Substitutions in an antibody Fv designed against a Longispora fulva protein

The target is a putative secreted protein from Longispora fulva, possibly a single domain of it.

Target sequence (residues unprefixed): MAVSPEQTVEVVLPERGGTGYRWELEPLPAGVKLVSDRVEPGALPGAPGHRVFTLCASLTADSHVRARLRRSWEPVELTADRFSIRLVR

Starting Fv (heavy chain H: and light chain L:, each numbered sequentially): VH: EVQLVESGGGLVQPGGSLRLSCVASGLNIDYYRFSWVRQAPGKGLEWVSAIQGVIDYPYYSDSVKGRFTISRDSSMNTLYLQMDSLRVEDTAVYFCARSGPFDDDSDGGSGNYFDYWGQGTLVTVSS VL: QSVVTQPPSVSAAPGQKVTISCSGGSFNIRAFAVSWYQQLPGTAPKLLIYDDNKRASGIPDRFSGSKSGTSATLDITGLQTGDEADYYCGTWDLSRQANVFGGGTKLTVL

Modelled complex:
């Protein structure tokens, strides 16, 4: 099965320090790799910031990359927000 | 029964200010993303602003950044839109809308669709 | 101008089928879920379809949504005079970090 040319996607998601909520990627589909995962804090402590996932993909089929905004110590059912992007072969 | 009721609209001169309120009942605003969506007379829908309640994260369209401030009061279960430096092109009916819930099977996030809407409040910016 | 394009109007007789398209911004429609709204004259919008093809609670099955490539569609079958309204699609715009709506389609039932 032919693989698409490598593509890079930057996913920028809202995050606020001090809330305990963090974006967590769900298991990545075949052909998708996490290149970097960084936090860009807000200008002031507690101010709105971002979490940035850089992904690299070489796909054999359309695939979904999904993330959840949650506190790691809480059950997954208490997920506060969700993100999904469809990457096209 | 979920209800969203907007108020605070009115007539204001360019450069003026106005604060809109959206009172929610039947749900807790802290658990959902809420938006203001506006519709100028005879025109389509335009998303204006949203707040993700759990982390208190505001979003703004480019057309309103720096002039409008979205906020909430959890004790009153109320969403606000503070509108400053108003322009004639801000004239519209302003709707409060909730982003619908998500689940593991969904391809969308909480910001992708609006399942409850208020009836709107009219803002007229005119000399 | 809207990132997402809809025809400005469509019309058909009662009992017939109409199809309303939502296209453009190929990344947006392709990458993110599409929703559809009905706005009857003088009223607030009402959710019809979310996640491309899921009907909202209470919406009859003569309303259906689908997506193919960079285009999404709303189909309305068994058209009724009460369906005369404006219809909007919506999706997420990653580059603007914003929700976006199509320009709207006025449905006239003749």

Every structure and effect described here is computed, and none has been confirmed by experiment.

Introduced into the starting binder, H:D107->S and L:A98->T give a predicted affinity that is essentially conserved. In CDR-H3, H:D107 hydrogen bonds to target H64 and forms a salt bridge with R66, whereas serine only grazes the surface. The salt bridge from H:D104 to R68 also disappears, and L:98 makes no lasting contact as either residue. These charge pairs therefore seem dispensable here. The starting design remains the current lead.

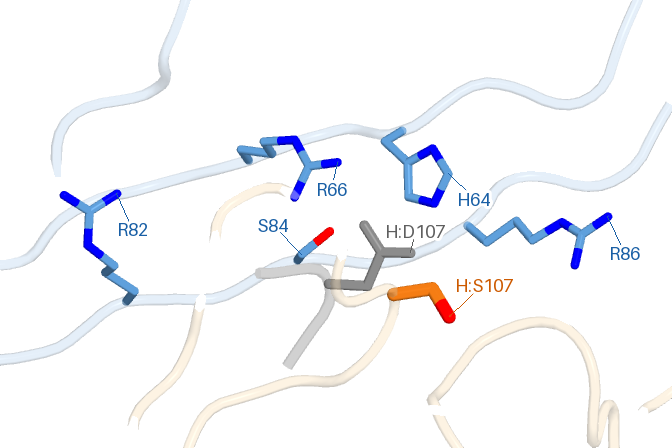
H:D107->S near target H64, R66, R82, S84 and R86, with the old side chain gray, the new one orange and target residues blue. These views use one predicted model apiece and draw its polar contacts as dashes; the text counts only contacts that most of the models share.

Where H:D104->E and H:G109->D are made, the binder's predicted affinity climbs. Glutamate preserves the salt bridge with R68. H:G109 only brushed R82, but aspartate lies against R82 and F83 and hydrogen bonds to the backbone of S84. An acidic side chain plausibly suits this arginine-bearing strand, although the credit belongs to the pair. Both substitutions are carried forward.

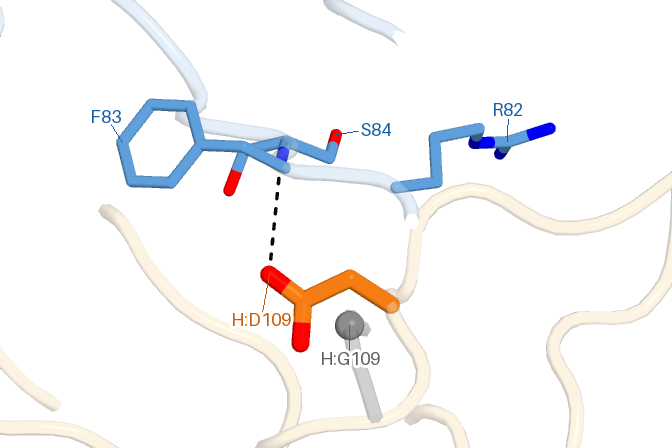
H:G109->D beside target R82, F83 and S84.

The variant with H:V54->A, H:I55->L and H:Y59->F, set against the current lead, is predicted to be a much weaker binder. All three lie in CDR-H2. Alanine still touches Y21 but no longer reaches A80. Leucine keeps the isoleucine's contacts with P14, T19, Y21 and L69, and phenylalanine sits more closely on P14 than tyrosine did. CDR-H3 also loses backbone hydrogen bonds to R82. The lost packing may matter, but the contacts do not fully explain so large a drop.

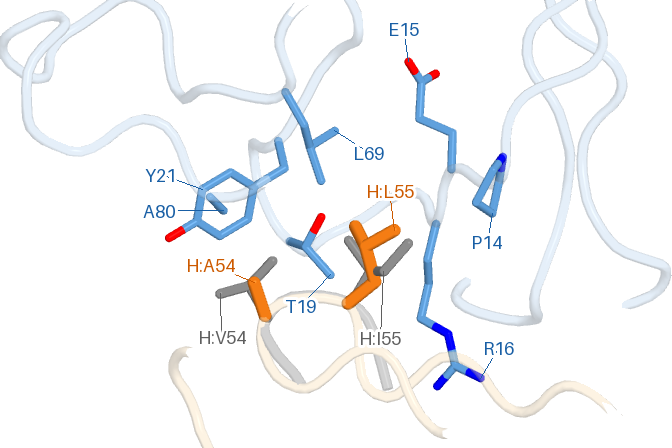
H:I55->L and H:V54->A among target P14, E15, R16, T19, Y21, L69 and A80.

Introducing H:D107->P, L:A56->P and L:L94->Y gives an improved predicted affinity. Proline at H:107 gives up the aspartate's contacts with H64, R66 and S84, while H:D109 picks up a salt bridge to R66. L:56 stays off the interface. In CDR-L3, L:L94 only skimmed F83 and I85, whereas tyrosine rests on M1 and F83 and hydrogen bonds to the backbone of V12. Its longer, polar-tipped ring offers a likely explanation, though the prolines may help by stiffening their loops. All three join the current lead.

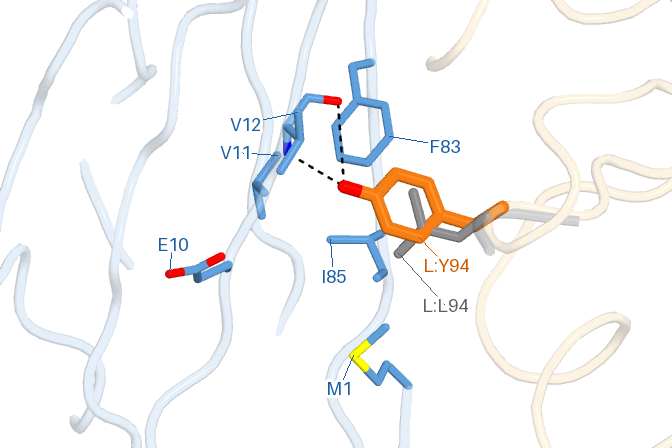
L:L94->Y with target M1, E10, V11, V12, F83 and I85.

With H:Y57->M and L:R30->K in place, modelled affinity slips. H:Y57 lies against P14 and P48 and hydrogen bonds to target H50. Methionine keeps the packing and adds E15, but loses the hydrogen bond. In CDR-L1, lysine only brushes V88, on which the arginine rested. The binder also shifts on the target, so the cost is hard to localize.

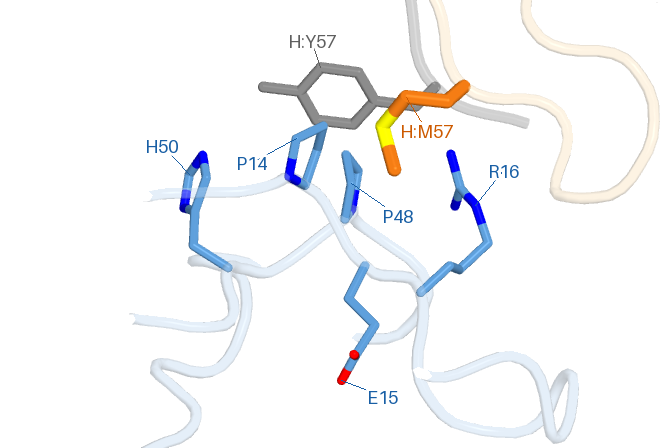
H:Y57->M near target P14, E15, R16, P48 and H50.

The candidate carrying H:Y57->F and L:F32->Y is computed to bind far more weakly than the current lead. One ring loses a hydroxyl and the other gains one. H:F57 still meets P14 and P48 but has no hydroxyl to offer target H50. In CDR-L1, L:F32 covered F83 and I85, while tyrosine retains only I85, and neighboring L:A31 leaves M1. Either substitution could be responsible, or both.

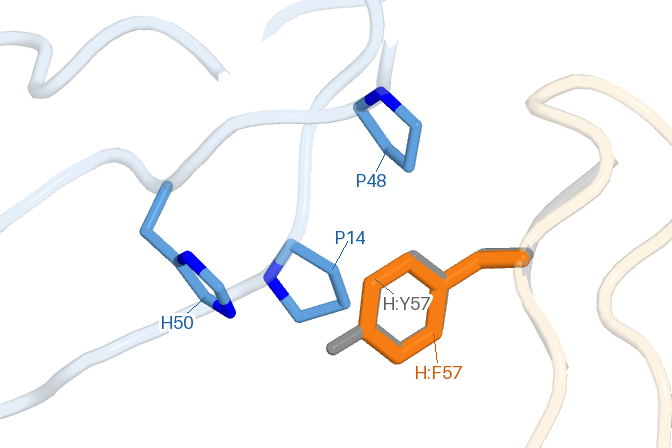
H:Y57->F beside target P14, P48 and H50.

Introduced together, H:Y57->I and L:F27->L give a compromised predicted affinity. Leucine touches M1 just as L:F27 did. Isoleucine preserves contact with P14 and P48 but, like methionine and phenylalanine, lacks the hydrogen bond to target H50. That shared loss suggests that hydrophobic packing alone is insufficient at H:57, although each replacement comes with a light-chain change.

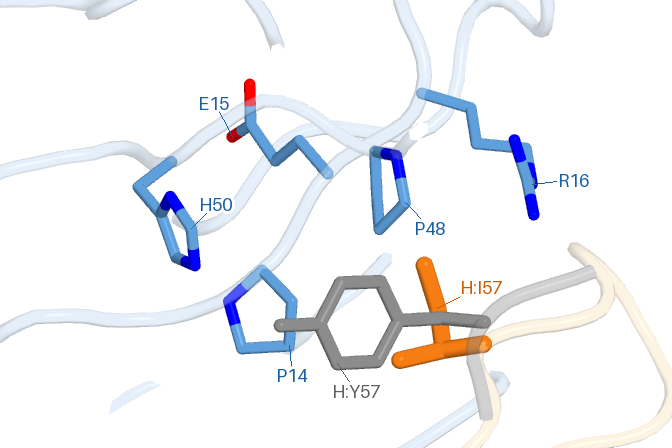
H:Y57->I near target P14, E15, R16, P48 and H50.

Where H:Y59->D and L:F32->E are made, predicted affinity falls steeply. The candidate cannot be placed on the target with any certainty, so its contacts are unknown. In the current lead, H:Y59 only grazes P14, while L:F32 lies on F83 and I85. Putting a carboxylate against that hydrophobic pair would be costly, which is a reasonable but unconfirmed explanation.

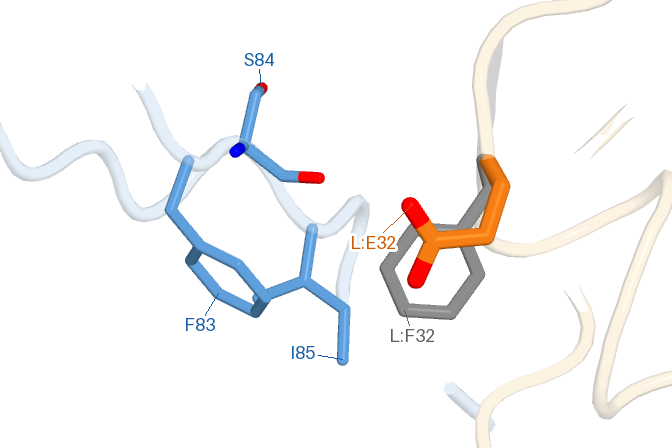
L:F32->E laid onto the earlier design's pose, beside target F83, S84 and I85.

Set against the current lead, the variant with H:P101->V, H:E104->D and L:F32->Y is a weaker predicted binder. H:P101 fits against A80, D81 and R82, of which valine keeps only D81. Neither acid at H:104 holds a persistent contact. Tyrosine at L:32 again loses F83, and L:A31 again leaves M1. Reduced packing by both chains probably contributes.

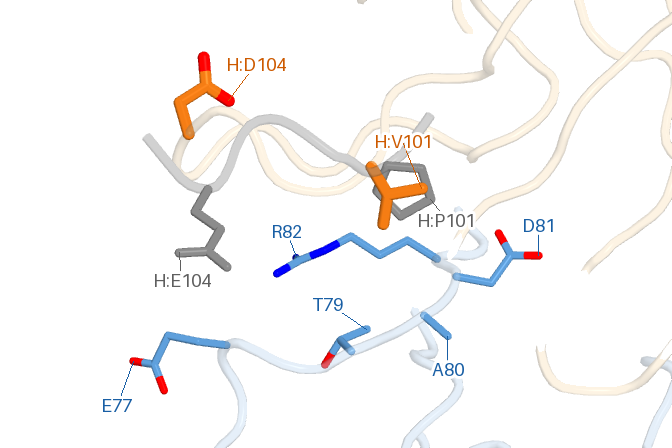
H:P101->V and H:E104->D near target E77, T79, A80, D81 and R82.

Introducing H:R33->K and H:G53->V yields a predicted affinity that is improved. In CDR-H1, lysine maintains the arginine's salt bridge with D81, and H:53 in CDR-H2 has no regular target contact before or after. The changes appear elsewhere: H:I55 regains T19 and Y21, and the backbone of H:G100 hydrogen bonds to R82, while H:D109 releases R66. The benefit may thus be indirect, through better seating of the heavy-chain loops. This candidate becomes the current lead.

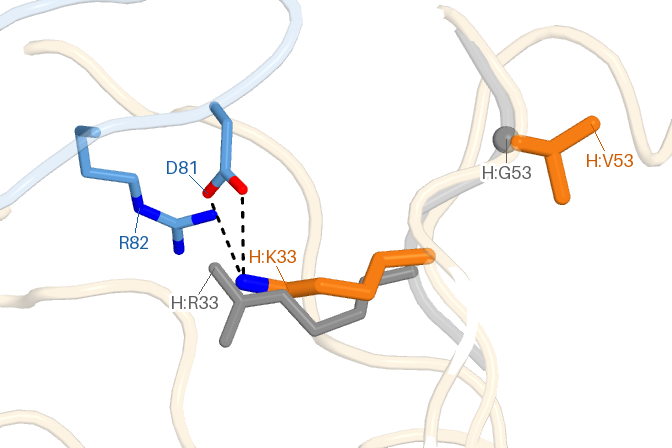
H:R33->K and H:G53->V near target D81 and R82.

When L:R30->G and L:A98->T are made, modelled affinity is roughly preserved. Glycine gives up the arginine's contact with V88 but makes a backbone hydrogen bond to R86, and L:98 again stays clear of the target. R82 loses its backbone hydrogen bonds from H:G100 and H:P101 and its salt bridge with H:D109, so those losses need not by themselves lower the prediction. The current lead is unchanged.

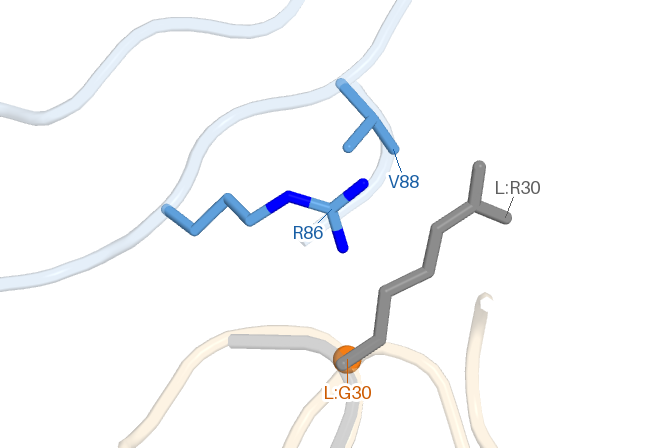
L:R30->G beside target R86 and V88.

The variant combining H:I55->V, H:G108->I and H:G111->T is expected to bind much more weakly than the current lead. H:I55 nestles among P14, E15, R16, T19, Y21 and L69. The shorter valine keeps T19, Y21 and the backbone hydrogen bond to R16 but loses the remaining packing, and H:V54 leaves A80. Neither glycine replacement gains a firm contact. An underfilled pocket is one plausible cause, and branched side chains straining CDR-H3 are another.

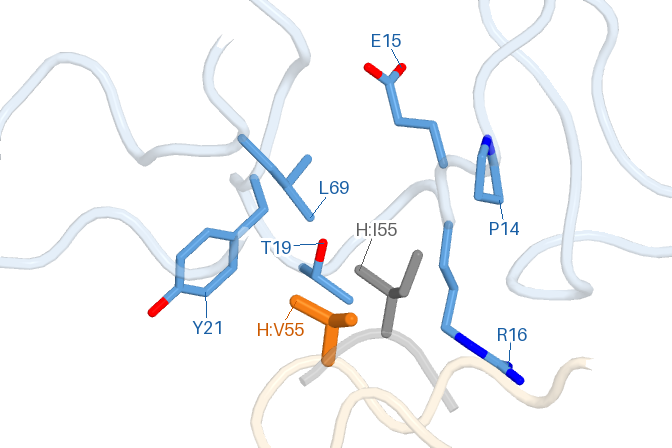
H:I55->V among target P14, E15, R16, T19, Y21 and L69.

Introduced into the binder, H:Q52->Y and H:P58->E give a severely compromised predicted affinity. H:Q52 hydrogen bonds to D81, whereas the bulkier tyrosine lies against P14 instead, and H:I55 loses packing on R16 and T19. H:58 has no consistent target contact in either form, though removing its proline could loosen CDR-H2. The pair seems to sacrifice a polar link and unsettle the neighboring pocket.

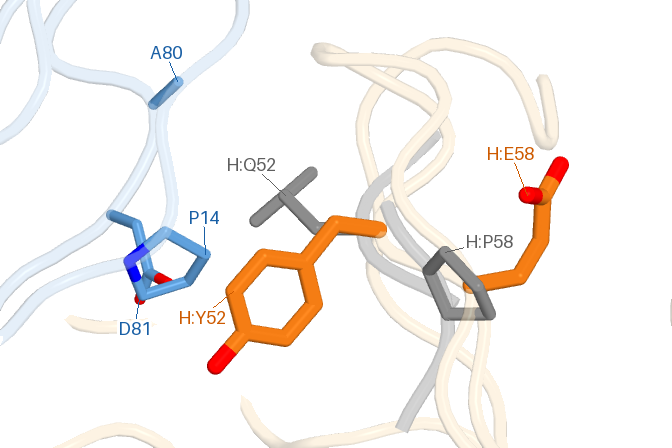
H:Q52->Y and H:P58->E near target P14, A80 and D81.

Where H:D109->N and L:F32->Y are made, computed affinity drops sharply. Neutral asparagine cannot form the salt bridge with R82 and only brushes it, while H:F102 comes away from R68. This time L:Y32 keeps F83 and I85 but loses S84. Every candidate with this tyrosine is predicted weaker, hinting that the site suits a plain phenyl ring, though the substitution is never tested alone.

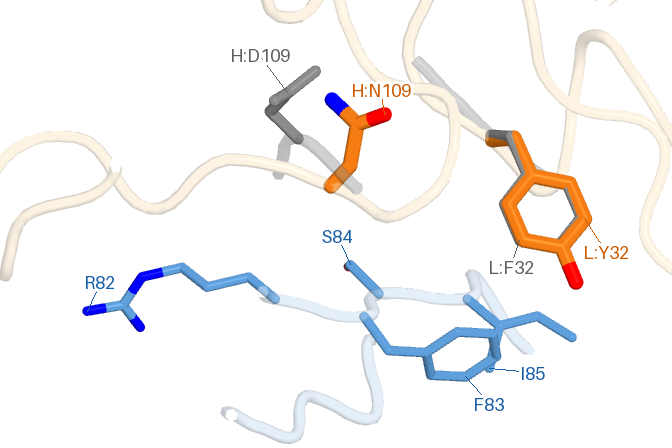
L:F32->Y and H:D109->N beside target R82, F83, S84 and I85.

Compared with the current lead, the H:I55->M and H:D109->W variant is a far weaker predicted binder. Methionine keeps E15, Y21 and L69 but loses P14, T19 and R16, including the backbone hydrogen bond. Tryptophan, for all its size, only skims R82 and S84 where aspartate made a salt bridge. Neither larger side chain appears to suit its site.

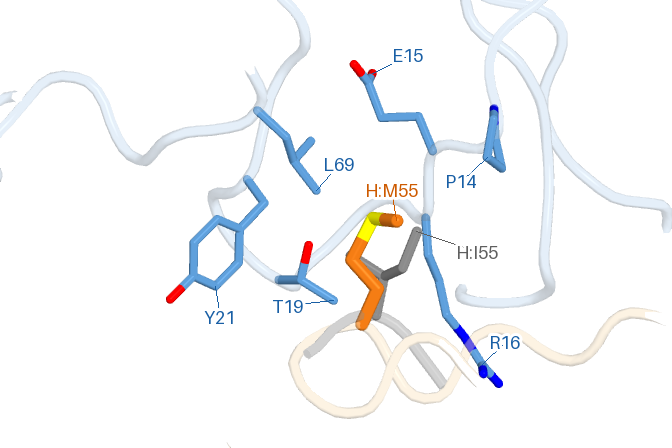
H:I55->M among target P14, E15, R16, T19, Y21 and L69.

Introducing H:P107->D, H:D109->N and L:A31->S gives a reduced predicted affinity. Aspartate at H:107 keeps a backbone hydrogen bond to R66 and adds one to target H64. H:N109 exchanges the R82 salt bridge for a hydrogen bond to that same histidine. L:S31 trades M1 for I85 and supplements the backbone pairing with R86 by a further hydrogen bond. The new bonds apparently do not offset the losses, which include H:I55 packing on R16.

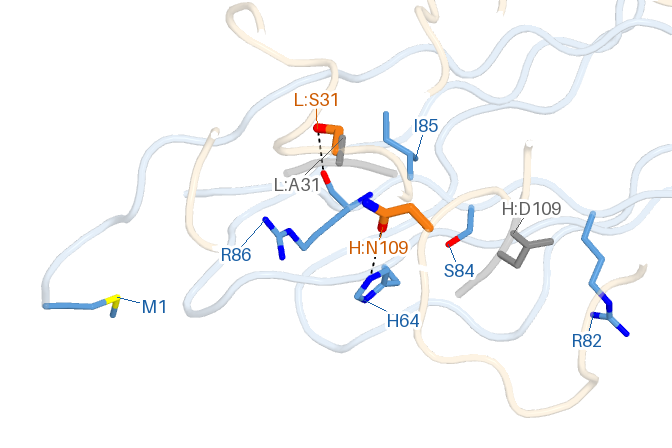
L:A31->S and H:D109->N near target M1, H64, R82, S84, I85 and R86.

The best design overall carries H:R33->K, H:G53->V, H:D104->E, H:D107->P, H:G109->D, L:A56->P and L:L94->Y. It is predicted to bind far better than the starting Fv, with a confidently modelled interface.

Final Fv: VH: EVQLVESGGGLVQPGGSLRLSCVASGLNIDYYKFSWVRQAPGKGLEWVSAIQVVIDYPYYSDSVKGRFTISRDSSMNTLYLQMDSLRVEDTAVYFCARSGPFDEDSPGDSGNYFDYWGQGTLVTVSS VL: QSVVTQPPSVSAAPGQKVTISCSGGSFNIRAFAVSWYQQLPGTAPKLLIYDDNKRPSGIPDRFSGSKSGTSATLDITGLQTGDEADYYCGTWDYSRQANVFGGGTKLTVL

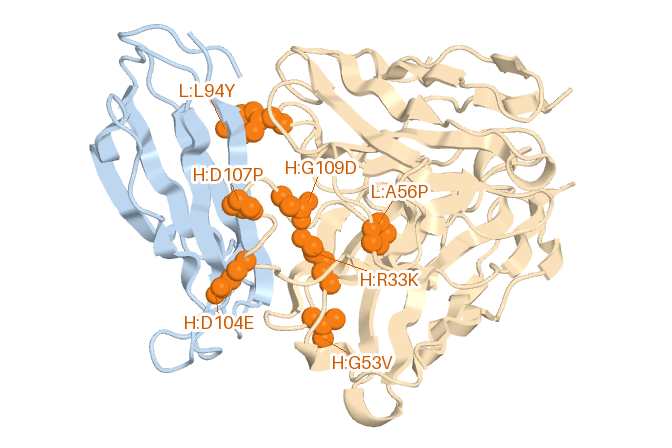
The final complex, with the target pale blue, the binder pale orange and side chains that differ from the start as orange spheres.

Because substitutions come in groups, the preferences at individual positions are inferences. In CDR-H2, the predictions favor isoleucine at H:55 filling the pocket around P14, R16, Y21 and L69, valine at H:54 reaching A80, and tyrosine at H:57 covering P14 and P48 while hydrogen bonding to target H50. Along the strand from A80 to R86, they favor polar partners for D81, namely H:K33 and H:Q52, and proline at H:101, H:F102 and acidic H:D109 around R82. From the light chain, they favor phenylalanine at L:32 over F83 and I85, backbone pairing of L:31 with R86, and tyrosine at L:94 reaching M1 and the backbone of the target's N-terminal strand.

The side chain at L:30 and the salt bridges to R66 and R68 appear negotiable. The predictions argue against reshaping the side chain at H:55, replacing H:Y57 with a purely hydrophobic residue, adding bulk at H:52, removing the charge at H:109, or placing a hydroxyl or carboxylate at L:32.